# Side-chain changes in a minibinder against a Streptomyces all-beta domain

The target was the alpha-amylase/branching enzyme C-terminal all beta domain-containing protein from Streptomyces.

Target sequence: MRDLVRDLNAVYRNTPALWRLDTDPAGFRWVVGDAADDNVLAFLRYDAEGAPLLAVSNFSPVVRHDYLLGVPDDVPGWQEVLNTDAGRYGGSDVLNPAPLKPDPRPWHGCPSSITLTLPPLTTLWLRPT

Starting binder sequence: SAETERQKRAAARALLIVVLSIPEKRIIDAISRTLNRFDPNSPVVISMKKTFDELVAIVEANQ

Computed backbone of the complex, before any changes:
Amino acid sequence: MRDLVRDLNAVYRNTPALWRLDTDPAGFRWVVGDAADDNVLAFLRYDAEGAPLLAVSNFSPVVRHDYLLGVPDDVPGWQEVLNTDAGRYGGSDVLNPAPLKPDPRPWHGCPSSITLTLPPLTTLWLRPT
Amino acid sequence: SAETERQKRAAARALLIVVLSIPEKRIIDAISRTLNRFDPNSPVVISMKKTFDELVAIVEANQ
């Protein structure tokens, strides 16, 4: 837990999308809000310059391989910057270490999509590469 | 069981990060609805709901 709190504080402070527009509708957008079949929630946070943070949570005890997640246009790659399943936090170390490149395949009401692994009972933070 | 306790800890880590990701009550309501779709008698689910309620209270106290 100490390592997780240290790492989350570092990422949070360096990611204005998580705090700059807390009360402004422009600072938040659902990607997956009510996906009953998947037990997944996903949303975007934006800072005042439009730079995004993508949060995705898998509330299921089952890993989701090759999960297709909608993403906005004009972001050429996504990097996992926090993963609560990382071994250093006591997790099973199921990670997405390589940058995730969007395909021009519309999904979740978004113009593009990425494919990633969602570890069980895990939240991920992703930022533009 | 050891597996149950491991799942409770994993859920607590995941909930900490998602709650810190959220700016507004609508996200709190969506997470609550998602958790309510699980078996209410599951020890992991009971623990998740308690952890979520505690984290939400902490965030709201600091606003």

All structures and binding changes described here were predicted by a computational model, not observed in an experiment.

## 1. P23V

P23V in the binder produced looser predicted binding than the running best, which was then the starting design. The loop proline lay against target D22, F28 and R45, and valine kept the same neighbours. Farther away, binder R37 traded its salt bridge with target D34 for a hydrogen bond to the backbone of target A35. Proline restricts the backbone, so it may have helped position the following helix.

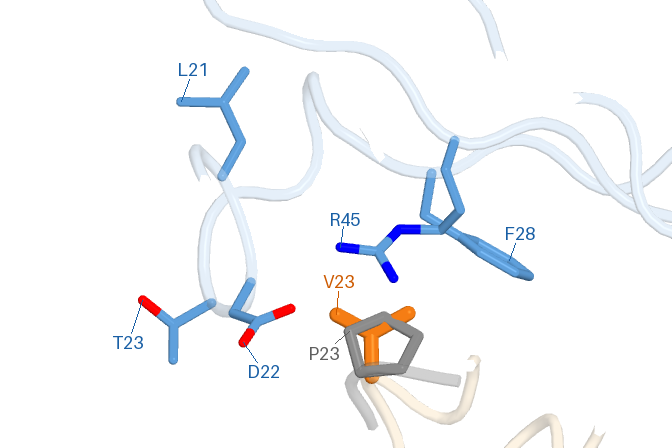
P23V with target D22, F28 and R45, showing the old side chain in gray, the new one in orange and target residues in blue. Here and below, any dashes link polar atoms that lie close in one sampled model; some don't hold up in repeat predictions, and the text doesn't count them.

## 2. E24K

E24K likely made the design a looser binder than the running best, according to the model. The loop glutamate only grazed target D22 and T23, and lysine found no lasting partner, despite the nearby aspartate. Contacts shifted along helix 2, where binder R37 lost its salt bridge with target D34. The local contacts did not explain the decline.

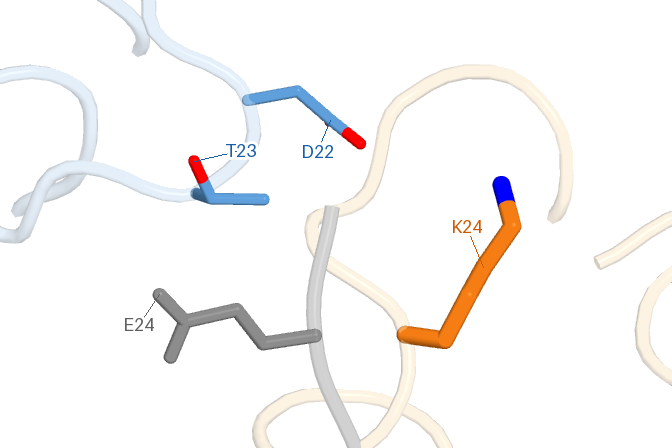
E24K beside target D22 and T23.

## 3. L15F

Given L15F, the model expected diminished binding. Leucine in helix 1 had scarcely reached target F59, whereas phenylalanine rested against it. That gain did not account for the result, though the rigid ring may have been harder to accommodate. An added contact was no guarantee of a better design.

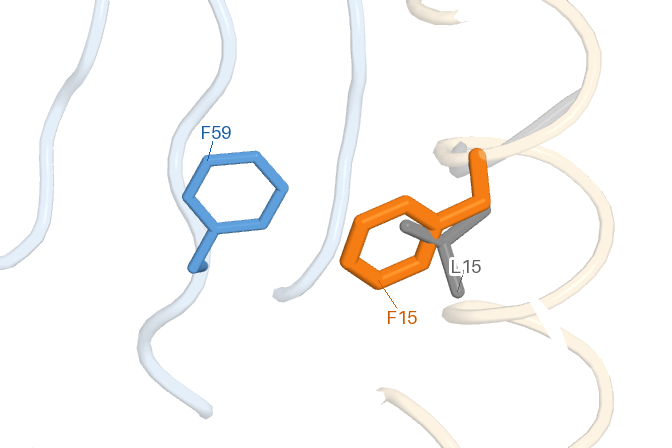
L15F beside target F59.

## 4. M48D

With M48D engineered into the binder, the target was predicted to find it a looser partner. Methionine in helix 3 had leaned on target F59. Aspartate held no stable contact, and binder F38 also lost touch with that ring. A short, charged side chain was probably a poor substitute beside an aromatic surface.

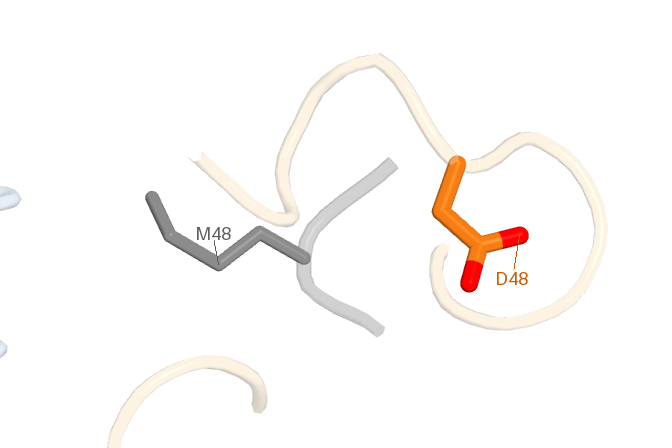
M48D with the old binder laid onto the new pose and no target residue near enough to draw.

## 5. Q7W

Q7W produced predicted binding about equivalent to that of the running best. Glutamine in helix 1 touched target L121, and tryptophan extended this to target P120. However, binder A10 lost its own contact with L121, so the gain and loss may have cancelled. The change was not kept.

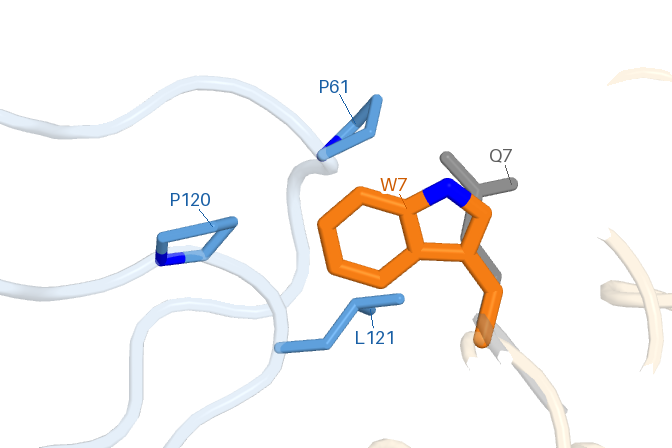
Q7W near target P61, P120 and L121.

## 6. F38T

In the model, F38T made the binder neither appreciably tighter nor looser. The loop phenylalanine had covered target N39 and F59, while the smaller, polar threonine hydrogen-bonded to N39. Binder L15 now reached target F59 and binder T34 reached target L41, which perhaps made up for the missing ring. The running best retained phenylalanine.

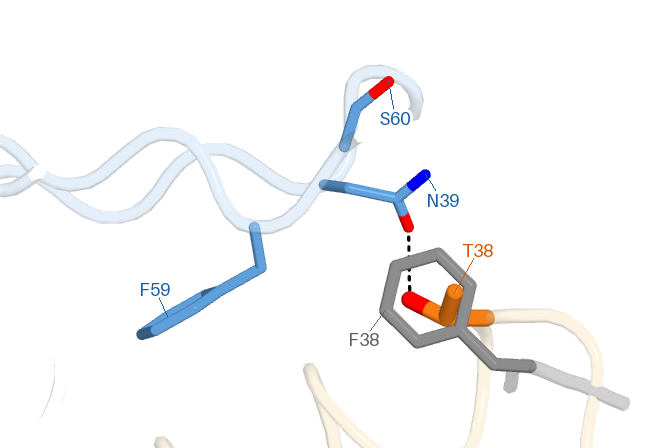
F38T with target N39, F59 and S60.

## 7. R37H

Given R37H, the model expected essentially unaltered binding. Histidine in helix 2 preserved arginine's contact with target A36 but not its salt bridge with target D34, and binder T34 picked up target A35. The salt bridge apparently contributed little on balance, as often happens when water competes for the charges. Arginine stayed.

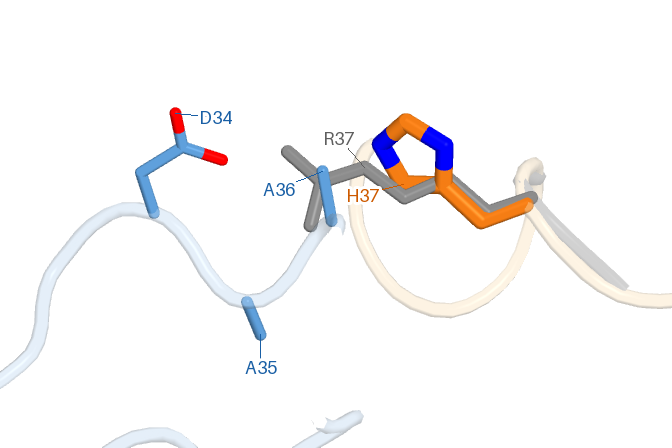
R37H alongside target D34, A35 and A36.

## 8. V18K

With V18K in place, the target was predicted to find the binder a far looser partner. Valine in helix 1 had sat against target F43, and the lysine variant could not be placed reliably on the target. A plausible cause was the cost of stripping water from a charged group to set it against a hydrophobic strand.

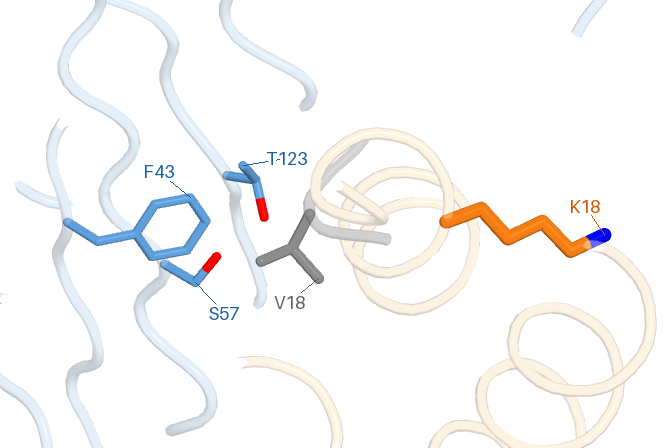
V18K laid onto the earlier design's pose, with target F43, S57 and T123.

## 9. M48F

M48F produced much looser predicted binding than the running best. Methionine had contacted target F59, but phenylalanine gave no trustworthy arrangement of the complex, leaving no new contacts to interpret. Since aspartate had also fared badly, the position may have needed methionine's flexible shape as well as its nonpolar character.

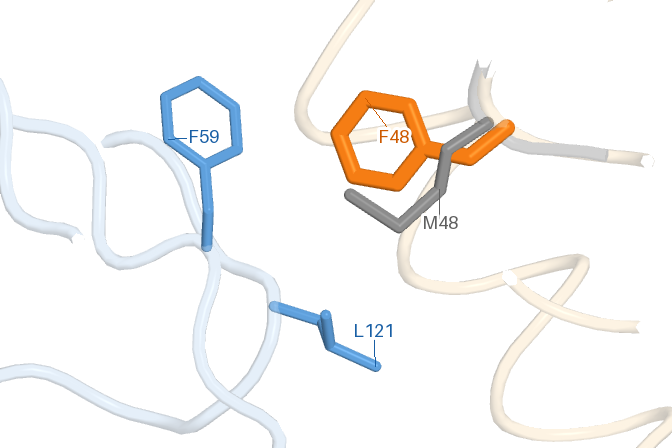
M48F near target F59 and L121.

## 10. E24I

E24I likely made the binder far looser than the running best, as the model judged it. Glutamate had only brushed target D22 and T23, yet with isoleucine the binder's placement became uncertain. Such faint contacts could not explain so large a loss. Together with E24K, the result suggested that glutamate mattered to the loop's shape or charge balance.

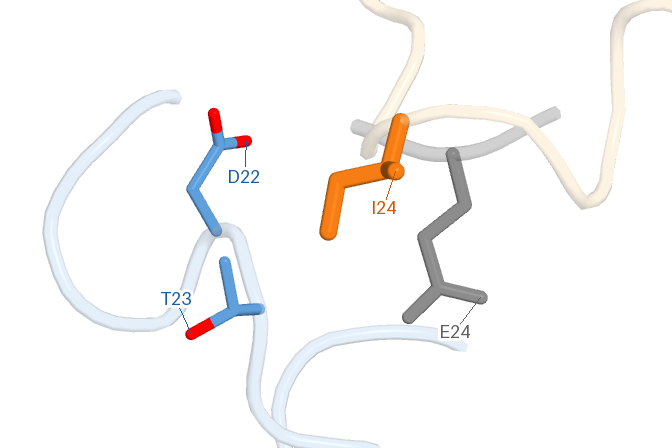
E24I beside target D22 and T23.

## 11. T34I

Given T34I, the model expected greatly improved binding. Threonine in helix 2 had touched only target F59, whereas isoleucine met target D34, N39, L41 and F59. Along the same helix, binder R26 gained target F28, and binder A30 gained target D34 and L41.

Threonine and isoleucine both branch close to the backbone, but isoleucine carries an ethyl group in place of the hydroxyl. That extra hydrocarbon probably suited the nonpolar patch formed by target L41 and F59 and helped seat the helix. This design became the running best.

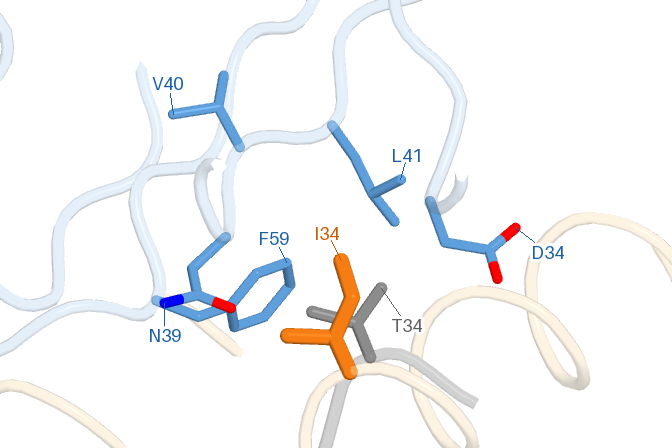
T34I among target D34, N39, V40, L41 and F59.

## 12. M48R

When M48R was added to the T34I design, the target was predicted to find it a far looser partner. In this background, methionine made only glancing contact with target L121. Arginine instead formed a salt bridge with target D22, on another part of the surface, while binder I27, A30 and R33 lost contact with target F43, L41 and D34, respectively. The binder seemed to have shifted, gaining a charge pair at the expense of helix 2 packing.

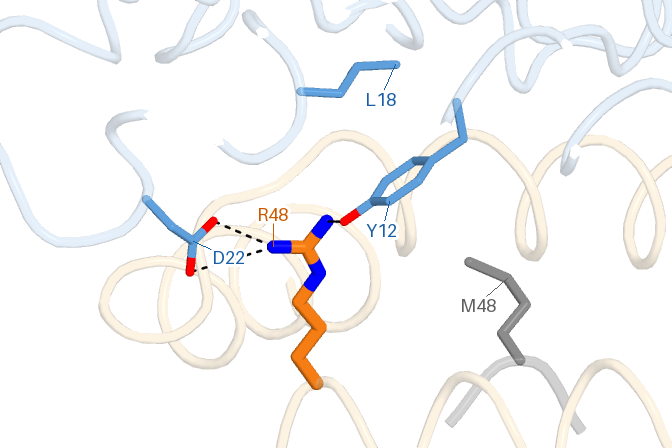
M48R with the old binder laid onto the new pose, near target Y12, L18 and D22.

## 13. I22F

I22F produced much tighter predicted binding than the running best. Isoleucine, in the loop after helix 1, had contacted target F28, F43 and R45. Phenylalanine gave up F28, kept the other two and reached target L18, L53, A55 and W125. Its broad ring probably filled a largely hydrophobic pocket that isoleucine had left partly empty.

Helix 1 adjusted too. Binder A11 gained target L121, binder L15 gained target F59, and binder S21 exchanged packing against target F43 for W125. Binder R13 and L16 lost packing against target T84 and L8, respectively. The design carrying both T34I and I22F became the running best.

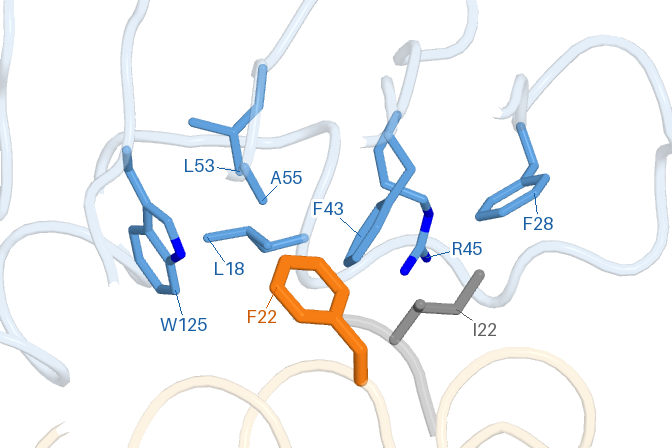
I22F among target L18, F28, F43, R45, L53, A55 and W125.

## 14. F38M

F38M likely left the binder neither tighter nor looser than the new running best, by the model's estimate. Methionine lay against target N39 and F59 just as phenylalanine had, although binder R37 lost a hydrogen bond to N39. A flexible nonpolar chain appeared to serve about as well as the ring, and the change was not carried forward.

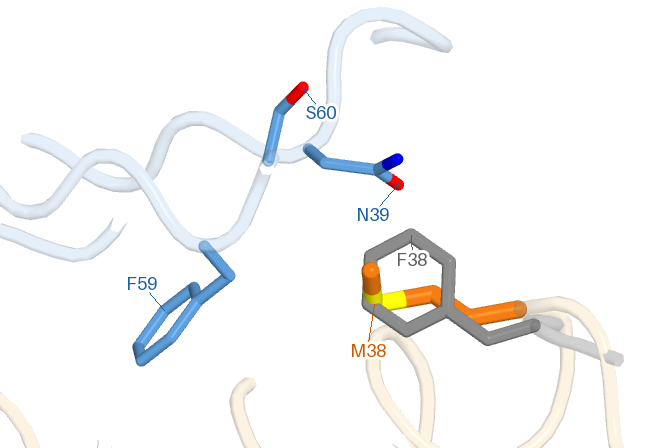
F38M with target N39, F59 and S60.

## 15. I27V

Given I27V, the model expected binding to stay about the same. Isoleucine in helix 2 touched target F28, W30 and F43, and valine, one carbon smaller, lost only W30. Keeping a branched hydrophobic group against the two phenylalanines was apparently enough. The running best kept isoleucine.

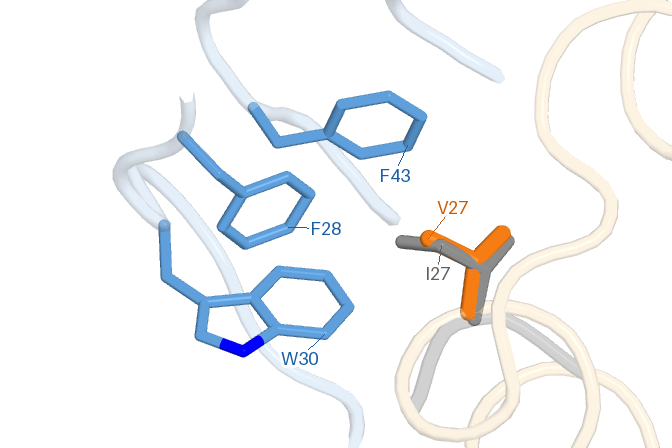
I27V beside target F28, W30 and F43.

## 16. R26E

With R26E built in, the target was predicted to find the binder a largely unchanged partner. Arginine in helix 2 had rested on target F28 and W30, while glutamate retained only W30. Tolerance of a charge reversal suggested that the positive charge mattered little here. The change was set aside.

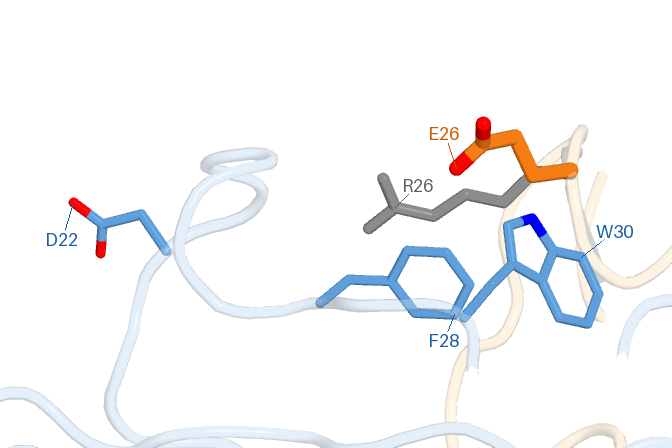
R26E near target D22, F28 and W30.

## 17. A30N

A30N produced computed binding roughly equivalent to that of the running best. Like alanine, asparagine in helix 2 contacted target W30 and L41, but it touched target G33 in place of D34. Binder I31 took over from binder I34 against target L41, binder E24 met target D22, and binder R37 lost its hydrogen bond to target N39. The larger side chain seemed merely to redistribute contacts, and alanine stayed.

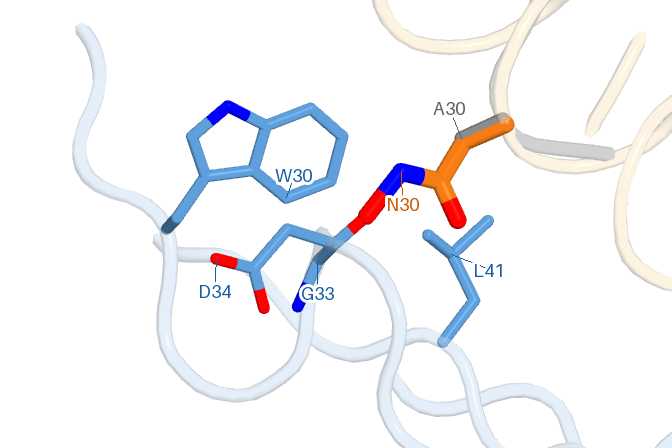
A30N with target W30, G33, D34 and L41.

## 18. F38I

F38I was predicted to make the binder neither noticeably tighter nor looser. Isoleucine kept phenylalanine's contact with target N39 but not F59. Binder A10 also lost target L121, and binder R37 lost its hydrogen bond to target N39. As with threonine and methionine, the result implied that an aromatic ring was dispensable here. The change was not adopted.

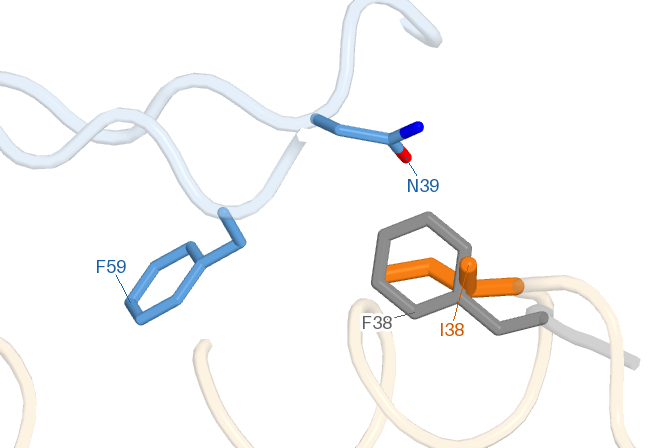
F38I beside target N39 and F59.

## 19. V18M

Given V18M, the model expected nearly unaltered binding. Methionine preserved valine's contact with target F43 and extended to target S57 and T123, but binder M48 lost target F59, possibly offsetting the gain. Set beside V18K, this suggested that the site tolerated extra length more readily than a positive charge. Valine was retained.

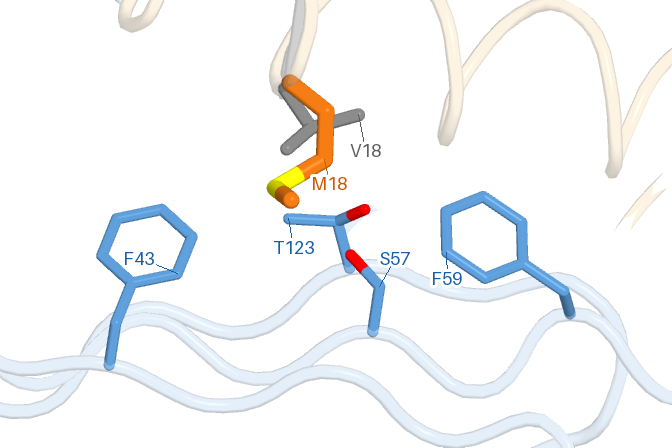
V18M among target F43, S57, F59 and T123.

## The best design and what the target favored

The best design overall was design 13, which carried T34I and I22F. It was predicted to bind far more tightly than the starting design, and its interface was modelled with confidence.

Final binder sequence: SAETERQKRAAARALLIVVLSFPEKRIIDAISRILNRFDPNSPVVISMKKTFDELVAIVEANQ

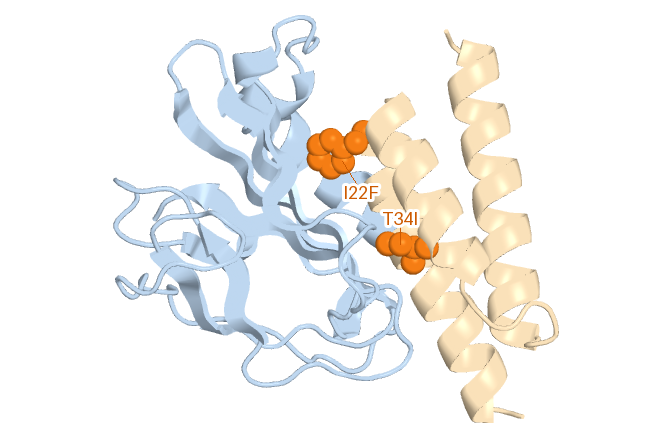
The whole final complex, with the target in pale blue, the binder in pale orange and the side chains changed by I22F and T34I as orange spheres.

Above all, the predictions favored well-fitted hydrophobic side chains at two binder positions. At 22, they preferred an aromatic ring reaching target L18, F43, L53, A55 and W125. At 34, they preferred a branched nonpolar residue against target L41 and F59. In support, valine or methionine at binder position 18 and isoleucine or valine at 27 covered target F43. Binder I17 also lay among target L4, L8, L82 and W125, and binder R13 hydrogen-bonded to the target backbone at T84 and Y89, although neither position was varied.

The predictions also favored keeping binder L15, P23, E24 and M48 over every replacement tried. In the final complex, binder E24 formed a salt bridge with target R45 despite lying near the like-charged target D22, and binder M48 touched target F59 and L121. Binder positions 7, 26, 30, 37 and 38 were more forgiving, accepting the tested changes with no clear gain or loss.

The changes to avoid, on these predictions, were lysine at binder position 18, a charged or aromatic residue at 48, phenylalanine at 15, and loss of the loop's proline or glutamate. New contacts or salt bridges were not enough in themselves. The large predicted gains came where a bigger nonpolar side chain matched a hydrophobic part of the target while most of the surrounding interface held.